# Side-chain substitutions in a minibinder against an AraC/XylS-type domain protein

The target, an HTH AraC/XylS-type domain-containing protein from Lachnospiraceae: MLQMLDSHDNSLRLLGGMYWILETLIRTSSRRKPPKTGNLQEFYIHEAQMYIERHYNQNITVAQLANWCNLDRSYFGKIFKDTVLVTPQEYIIRYRINVACDLLKDTDLSIGDISAQVGYDNQLHFSRAFKKVMGISPRDWKKRNRIPAMTDSKE

The starting binder, a three-helix miniprotein: MSEETKKKFDKLLEKLQDAMYKAYKKSYEAGKKGGRKAYQKEYAGVIKAREKAEKELKEFLKKNKVKMSEKEIKDVLPLVYYFAWQGASQ

Structure prediction before any mutation:
């Protein structure tokens, strides 16, 4: 533990301010309905996922995610993988592909337009990523996931 | 730090946590009614509240001549956000 102040400055670090700040924040939180146990790691992952979901169609770096969470990059990568079981980059790819699936089902947009909307700079890169995640091409996936006409719904 | 400044800082931390709690709670309640999409829409309010909280903290530090490095600010603010989020997610 840090020793004594060597000067009488107002630094929170030198006054043991981190423990004091924690006490204030815990006390303030306890004035409400007592929270159930939730861990700080879950919070950081929640914040990272919200950032990804708002920016998935843009260029996202691990450094940006770590900065959003106020964490160093190495630590962020570790806790994300430990919690989500995939890397942040793999999570972004899967999120983009899930959105692409919705667009393939719900719209008449071309494969090229869908690829651009989910953040790929060209259709070939999109199609490769889609096939890697889904096992088949976007075109074939769309064919399989059309809602068939009701042929005998009165049966 | 003087005892008077400590009391003012305590009140600031309470105010910031309460503001963040309200922002997270609003997003949480929207998600319960309208799902993930509604949650994400209201989360814009959380982002604005985080920006406001940081601004208010920095203004307090300057006005009261409290020395706190950027690293220390980045250590404190996530704790404010975390406790607010934890309380609002019930």
């Amino acid at each position: 533990m840090l020793q004594m102040l060597d000067s009488h400055d107002n630094s929170l670090r030198l006054l043991g301010g981190m423990y004091w700040i924690l006490e204030t924040l815990i006390r303030t939180s306890s004035r409400r309905k007592p929270p159930k146990t939730g861990n700080l790691q879950e919070f950081y992952i929640h914040e990272a996922q919200m950032y990804i979901e708002r920016h998935y169609n843009q260029n996202i770096t691990v450094a940006q995610l770590a900065n959003w969470c106020n964490l160093d990059r190495s630590y962020f990568g570790k806790i994300f993988k430990d919690t989500v079981l995939v890397t942040p980059q793999e999570y972004i790819i899967r999120y983009r592909i899930n959105v692409a699936c919705d667009l393939l089902k719900d719209t008449d947009l071309s494969i090229g337009d869908i690829s651009a909307q989910v953040g790929y700079d060209n259709q070939l890169h999109f199609s490769r990523a889609f096939k890697k995640v889904m096992g088949i091409s976007p075109r074939d996936w769309k064919k399989r996931n059309r809602i068939p006409a009701m042929t005998d719904s009165k049966e | 730090m003087s005892e008077e400044t400590k009391k003012k800082f305590d009140k600031l931390l309470e105010k910031l946590q309460d503001a963040m709690y309200k922002a997270y709670k609003k997003s949480y309640e929207a998600g319960k009614k309208g799902g993930r999409k509604a949650y994400q829409k209201e989360y814009a309010g959380v982002i604005k509240a985080r920006e406001k909280a940081e601004k208010e903290l920095k203004e307090f530090l300057k006005k009261n001549k409290v020395k706190m490095s950027e690293k220390e600010i980045k250590d404190v603010l996530p704790l404010v956000y975390y406790f607010a989020w934890q309380g609002a997610s019930q």

The site is mostly helical. Binder helix 1 runs along target residues Trp20 to Arg32, and helix 2 faces His46, Glu47, Met50, Glu53, Arg54 and Trp68. Helix 3 covers Leu22, Leu25, Phe43 and the loop around Gly38.

All structures and outcomes here are computed, with no experimental check. Each variant carries substitutions in the binder and is compared with the baseline, the best design up to that point.

## p.Asp75Glu

p.Asp75Glu is predicted to be neutral for binding. Asp75, on helix 3, only grazes target Met18, while the longer glutamate reaches target Met1. Neither contact gives the carboxylate a charged partner, which may explain the indifference. The baseline stays.

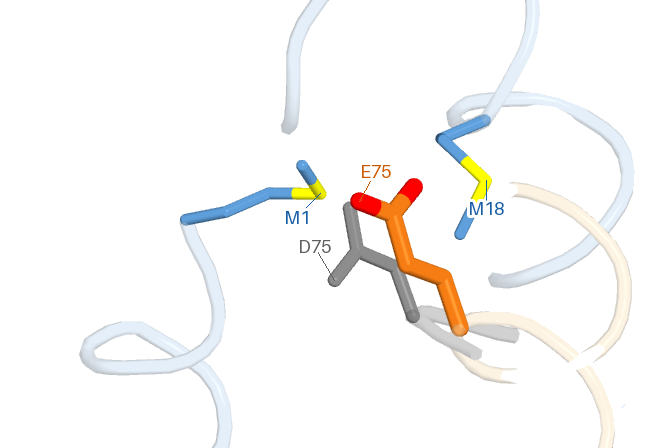
p.Asp75Glu near target Met1 and Met18, with the old side chain gray, the new one orange and target residues blue. Throughout, dashed lines are the polar contacts of just the one model drawn; only those that persist from model to model count as bonds in the text.

## p.Gln40Arg and p.Ile47Glu

The p.Gln40Arg, p.Ile47Glu variant is a stronger predicted binder than the baseline. On helix 2, Arg40 turns glutamine's hydrogen bond with target Glu53 into a salt bridge. Binder Glu47 keeps isoleucine's packing against target Arg54 and Trp68, adding a salt bridge to Arg54 and a hydrogen bond to target His55. Complementary charge plausibly helps, though the two contributions cannot be separated. Both carry forward.

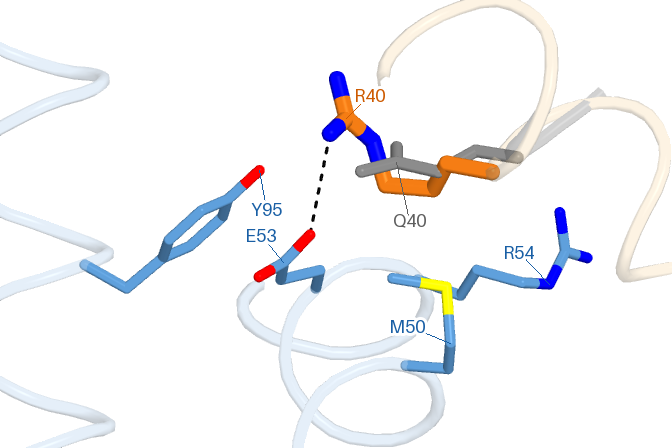
p.Gln40Arg with target Met50, Glu53, Arg54 and Tyr95.

## p.Asp10Leu, p.Arg36His and p.Trp85Ser

With p.Asp10Leu, p.Arg36His and p.Trp85Ser, modelled binding falls far behind the baseline. Leu10 packs against target Trp20 and Thr24 but loses aspartate's hydrogen bond to Thr24. His36 reduces a salt bridge with target Glu53 to a hydrogen bond. Ser85 still touches target Phe43 but gives up tryptophan's contact with His46. Each helix loses something, so no single culprit emerges, and none is kept.

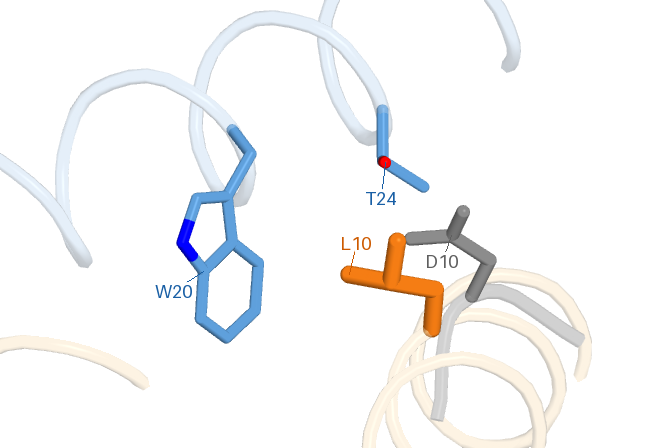
p.Asp10Leu with target Trp20 and Thr24.

## p.Val76Tyr and p.Tyr82Leu

Combining p.Val76Tyr and p.Tyr82Leu diminishes predicted binding. On helix 3, Tyr76 adds target Met18 to valine's contact with Ile21. Leu82 retains target Leu40 and Phe43 and picks up Pro35, but loses Asn39 and tyrosine's hydrogen bond to the Gly38 backbone. Binder Gln17 also loses its hydrogen bonds to the target backbone. The missing polar contacts may outweigh the added packing, and the baseline stands.

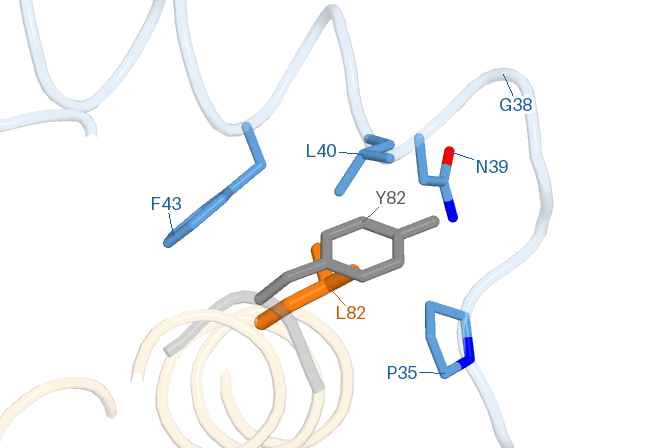
p.Tyr82Leu with target Pro35, Gly38, Asn39, Leu40 and Phe43.

## p.Tyr39Asp, p.Arg40Trp and p.Trp85Tyr

Together, p.Tyr39Asp, p.Arg40Trp and p.Trp85Tyr are highly unfavorable for predicted binding. In the baseline, Tyr39 and Trp85 both contact target His46, while Arg40 pairs with target Glu53. The variant has no reliable placement on the target, so its new contacts cannot be read. Disturbing all three at once may be too much, and it is dropped.

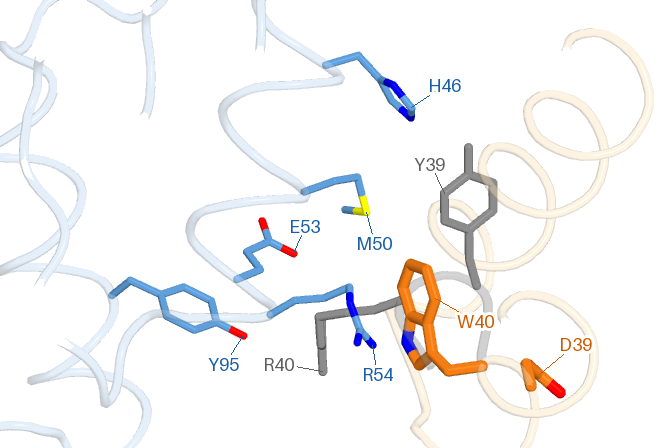
p.Arg40Trp and p.Tyr39Asp, overlaid on the earlier design's pose, with target His46, Met50, Glu53, Arg54 and Tyr95.

## p.Tyr28Phe

The p.Tyr28Phe variant is about the same as the baseline in predicted binding. Neither ring at this helix 1 position makes lasting contact with the target, so the hydroxyl seems dispensable there. Tyr28 stays.

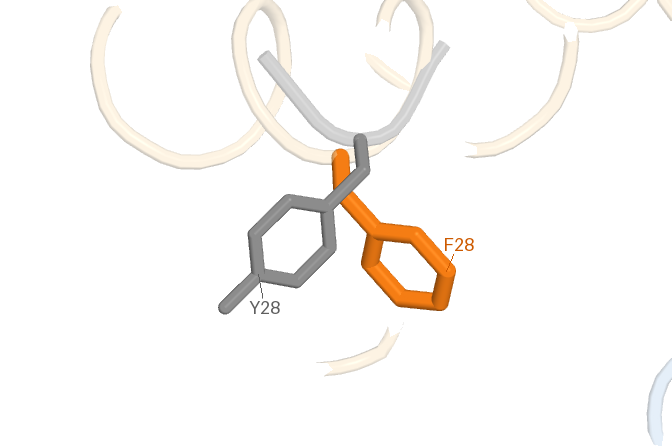
p.Tyr28Phe, with no target residue near enough to draw.

## p.Arg40Tyr and p.Ala44Tyr

Computed binding by the p.Arg40Tyr, p.Ala44Tyr variant trails the baseline badly. Tyr40 removes the charge that paired with target Glu53, and Tyr44 puts a large ring where alanine just brushed target Arg54. No trustworthy pose results. Crowding on this face of helix 2 is plausible but unproven, and both are discarded.

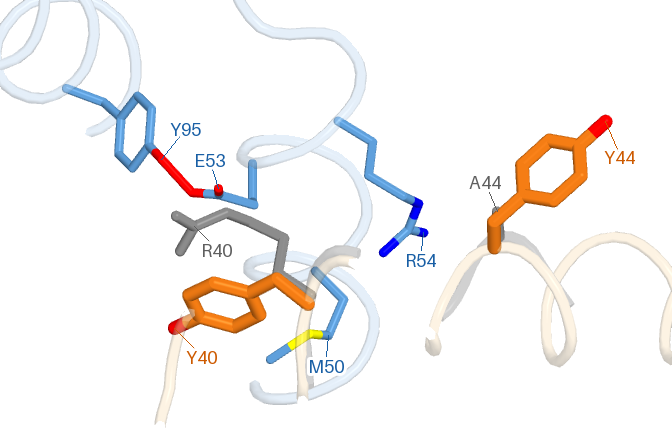
p.Arg40Tyr and p.Ala44Tyr with target Met50, Glu53, Arg54 and Tyr95.

## p.Phe9His

p.Phe9His leaves predicted binding essentially intact. Phe9, on helix 1, lies against target Trp20 and Ile21, whereas the smaller, more polar histidine keeps only Ile21. Touching both appears unnecessary. The baseline is unchanged.

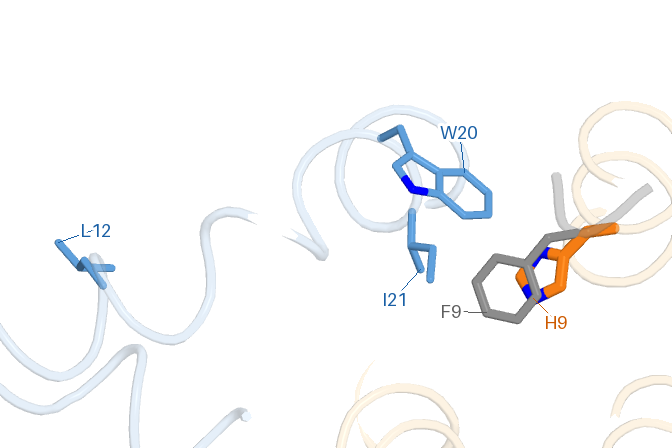
p.Phe9His with target Leu12, Trp20 and Ile21.

## p.Lys6Arg

p.Lys6Arg is neutral for modelled binding. Both long, positively charged side chains rest on target Trp20, so they probably do the same job. Lys6 remains.

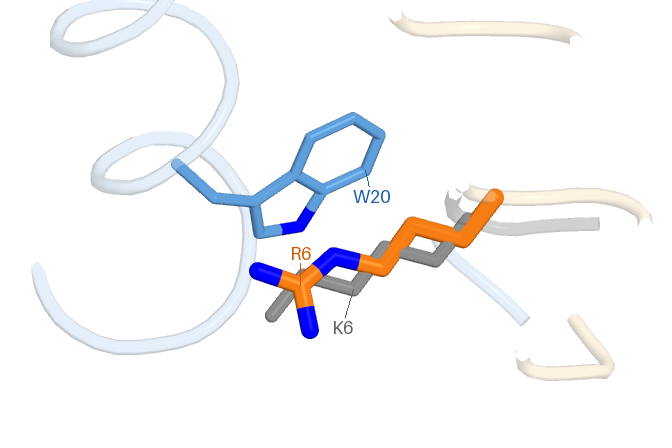
p.Lys6Arg with target Trp20.

## p.Met1Lys

The p.Met1Lys variant is predicted to bind much like the baseline. The binder's N-terminal methionine packs against target Trp20, while lysine merely skims target Leu2. This loose end apparently contributes little, and the substitution is not adopted.

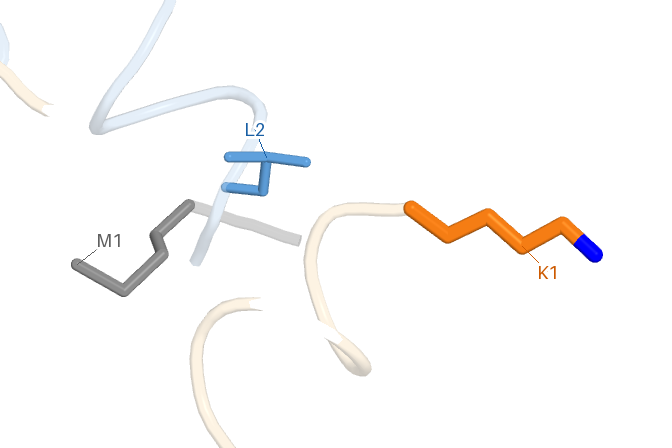
p.Met1Lys near target Leu2, with the old binder overlaid on the new pose.

## p.Pro78Phe

Predicted binding by the p.Pro78Phe variant surpasses that of the baseline. Pro78, on helix 3, touches target Tyr44 and Asn70. Phenylalanine keeps both and extends to target Phe43 and Cys69, while binder Asp75 gains a hydrogen bond to Asn70. The ring likely fills an aromatic-lined space that proline leaves partly empty, and removing proline may also steady the helix. This becomes the baseline.

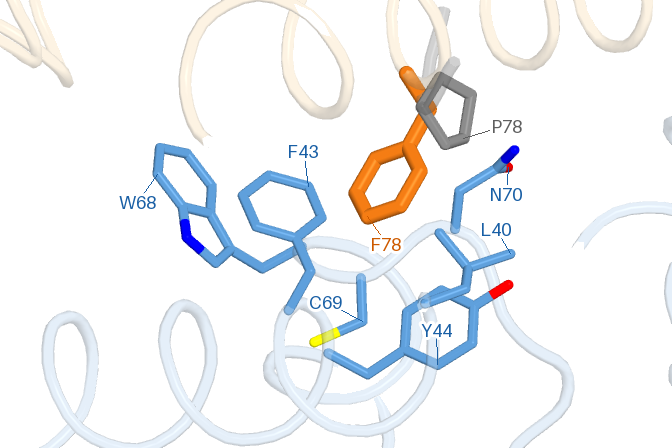
p.Pro78Phe with target Leu40, Phe43, Tyr44, Trp68, Cys69 and Asn70.

## p.Phe9Leu, p.Arg40Ile and p.Val76Ile

Introducing p.Phe9Leu, p.Arg40Ile and p.Val76Ile enhances predicted binding. Leu9 keeps target Trp20 but loses Ile21, which Ile76 touches just as valine did. Ile40 gives up arginine's salt bridge to target Glu53 and hydrogen bonds to Tyr95 and Arg54, instead packing against Met50, Glu53 and Arg54. Elsewhere, binder Asp10 gains a salt bridge to target Arg27, and binder Tyr43 a hydrogen bond to target Trp68.

The contacts do not single out a cause, but position 40 evidently can do without a charge. All three carry forward.

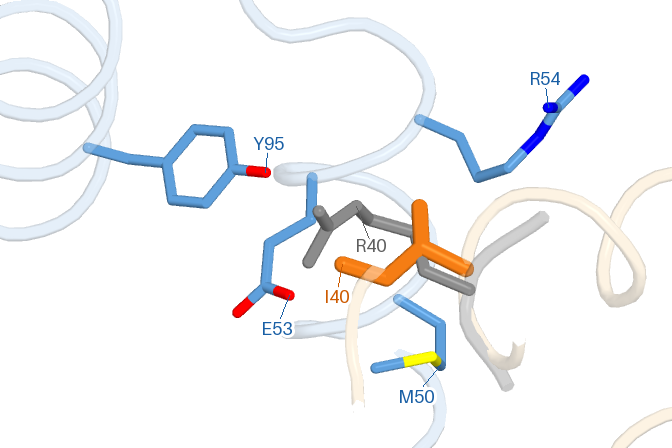
p.Arg40Ile with target Met50, Glu53, Arg54 and Tyr95.

## p.Arg50Glu and p.Lys74Arg

The pair p.Arg50Glu and p.Lys74Arg is strongly unfavorable for computed binding. Arg50, on helix 2, forms a salt bridge with target Glu47 and a hydrogen bond to the target's Trp68 backbone. Glu50 loses both and sets two negative charges side by side, and binder Tyr24 also lets go of that target glutamate. Arg74 bonds to the Trp68 backbone, where lysine made only glancing contacts nearby. Repulsion is the likeliest explanation, and neither substitution is kept.

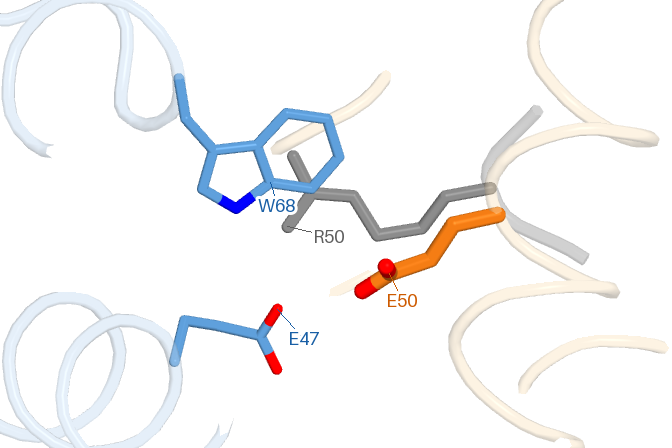
p.Arg50Glu with target Glu47 and Trp68.

## p.Arg36Gln and p.Tyr82Ile

The p.Arg36Gln, p.Tyr82Ile variant is a weaker predicted binder than the baseline. Gln36 trades the salt bridge with target Glu53 for a hydrogen bond. Ile82 holds target Leu40 and Phe43 but loses Asn39 and the Gly38 backbone bond. Both changes echo earlier unfavorable variants, though neither position is tested alone. The baseline holds.

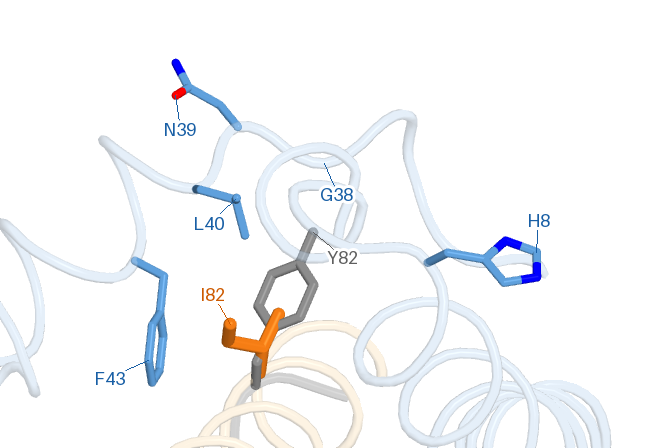
p.Tyr82Ile with target His8, Gly38, Asn39, Leu40 and Phe43.

## p.Asp10Ser, p.Asp75Glu and p.Phe78Ala

With p.Asp10Ser, p.Asp75Glu and p.Phe78Ala, expected binding trails the baseline. Ser10 keeps the hydrogen bond to target Thr24 but loses the Arg27 salt bridge. Glu75 loses the bond to target Asn70, which aspartate lacked when this swap was neutral. Ala78 hardly reaches the target's aromatic patch. Given the earlier gain from phenylalanine alone, its removal probably contributes. These are not retained.

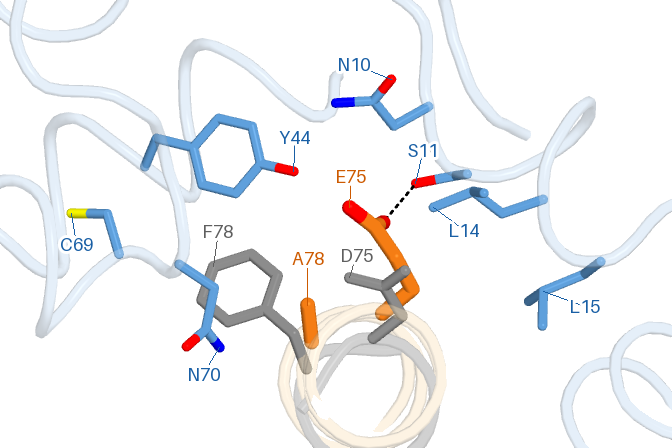
p.Phe78Ala and p.Asp75Glu with target Asn10, Ser11, Leu14, Leu15, Tyr44, Cys69 and Asn70.

## What this target wants from a binder

The best design carries p.Phe9Leu, p.Gln40Ile, p.Ile47Glu, p.Val76Ile and p.Pro78Phe. It has a confidently modelled interface and is predicted to bind far better than the start.

Its sequence: MSEETKKKLDKLLEKLQDAMYKAYKKSYEAGKKGGRKAYIKEYAGVEKAREKAEKELKEFLKKNKVKMSEKEIKDILFLVYYFAWQGASQ

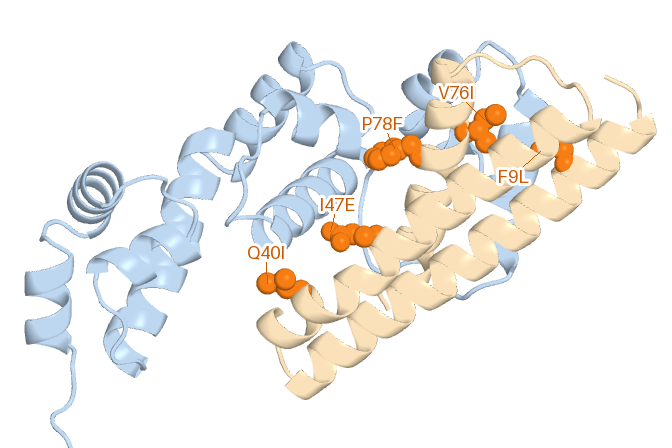
The final complex, with the target pale blue, the binder pale orange and side chains that differ from the start as orange spheres.

The predictions favor aromatic residues on binder helix 3 around target Phe43. Phe78 has the clearest support, since it helps on its own. Tyr82, which also bonds to the target loop, and Trp85 look worth keeping, while binder Leu79, Val80 and Phe83 supply hydrophobic packing around target Leu25.

Along the other helices, the predictions favor matched charges: binder Arg36 with target Glu53, binder Glu47 with target Arg54, binder Arg50 with target Glu47, and binder Asp10 with target Arg27. Position 40 accommodates isoleucine or arginine. Binder positions 1, 6, 9 and 28 tolerate the single substitutions tried.

The changes to avoid, all inferred from combined substitutions, are an acid at binder position 50, bulky aromatics at 40 and 44, aliphatic residues at 82, loss of the charge at 36, and small side chains at 78 or 85.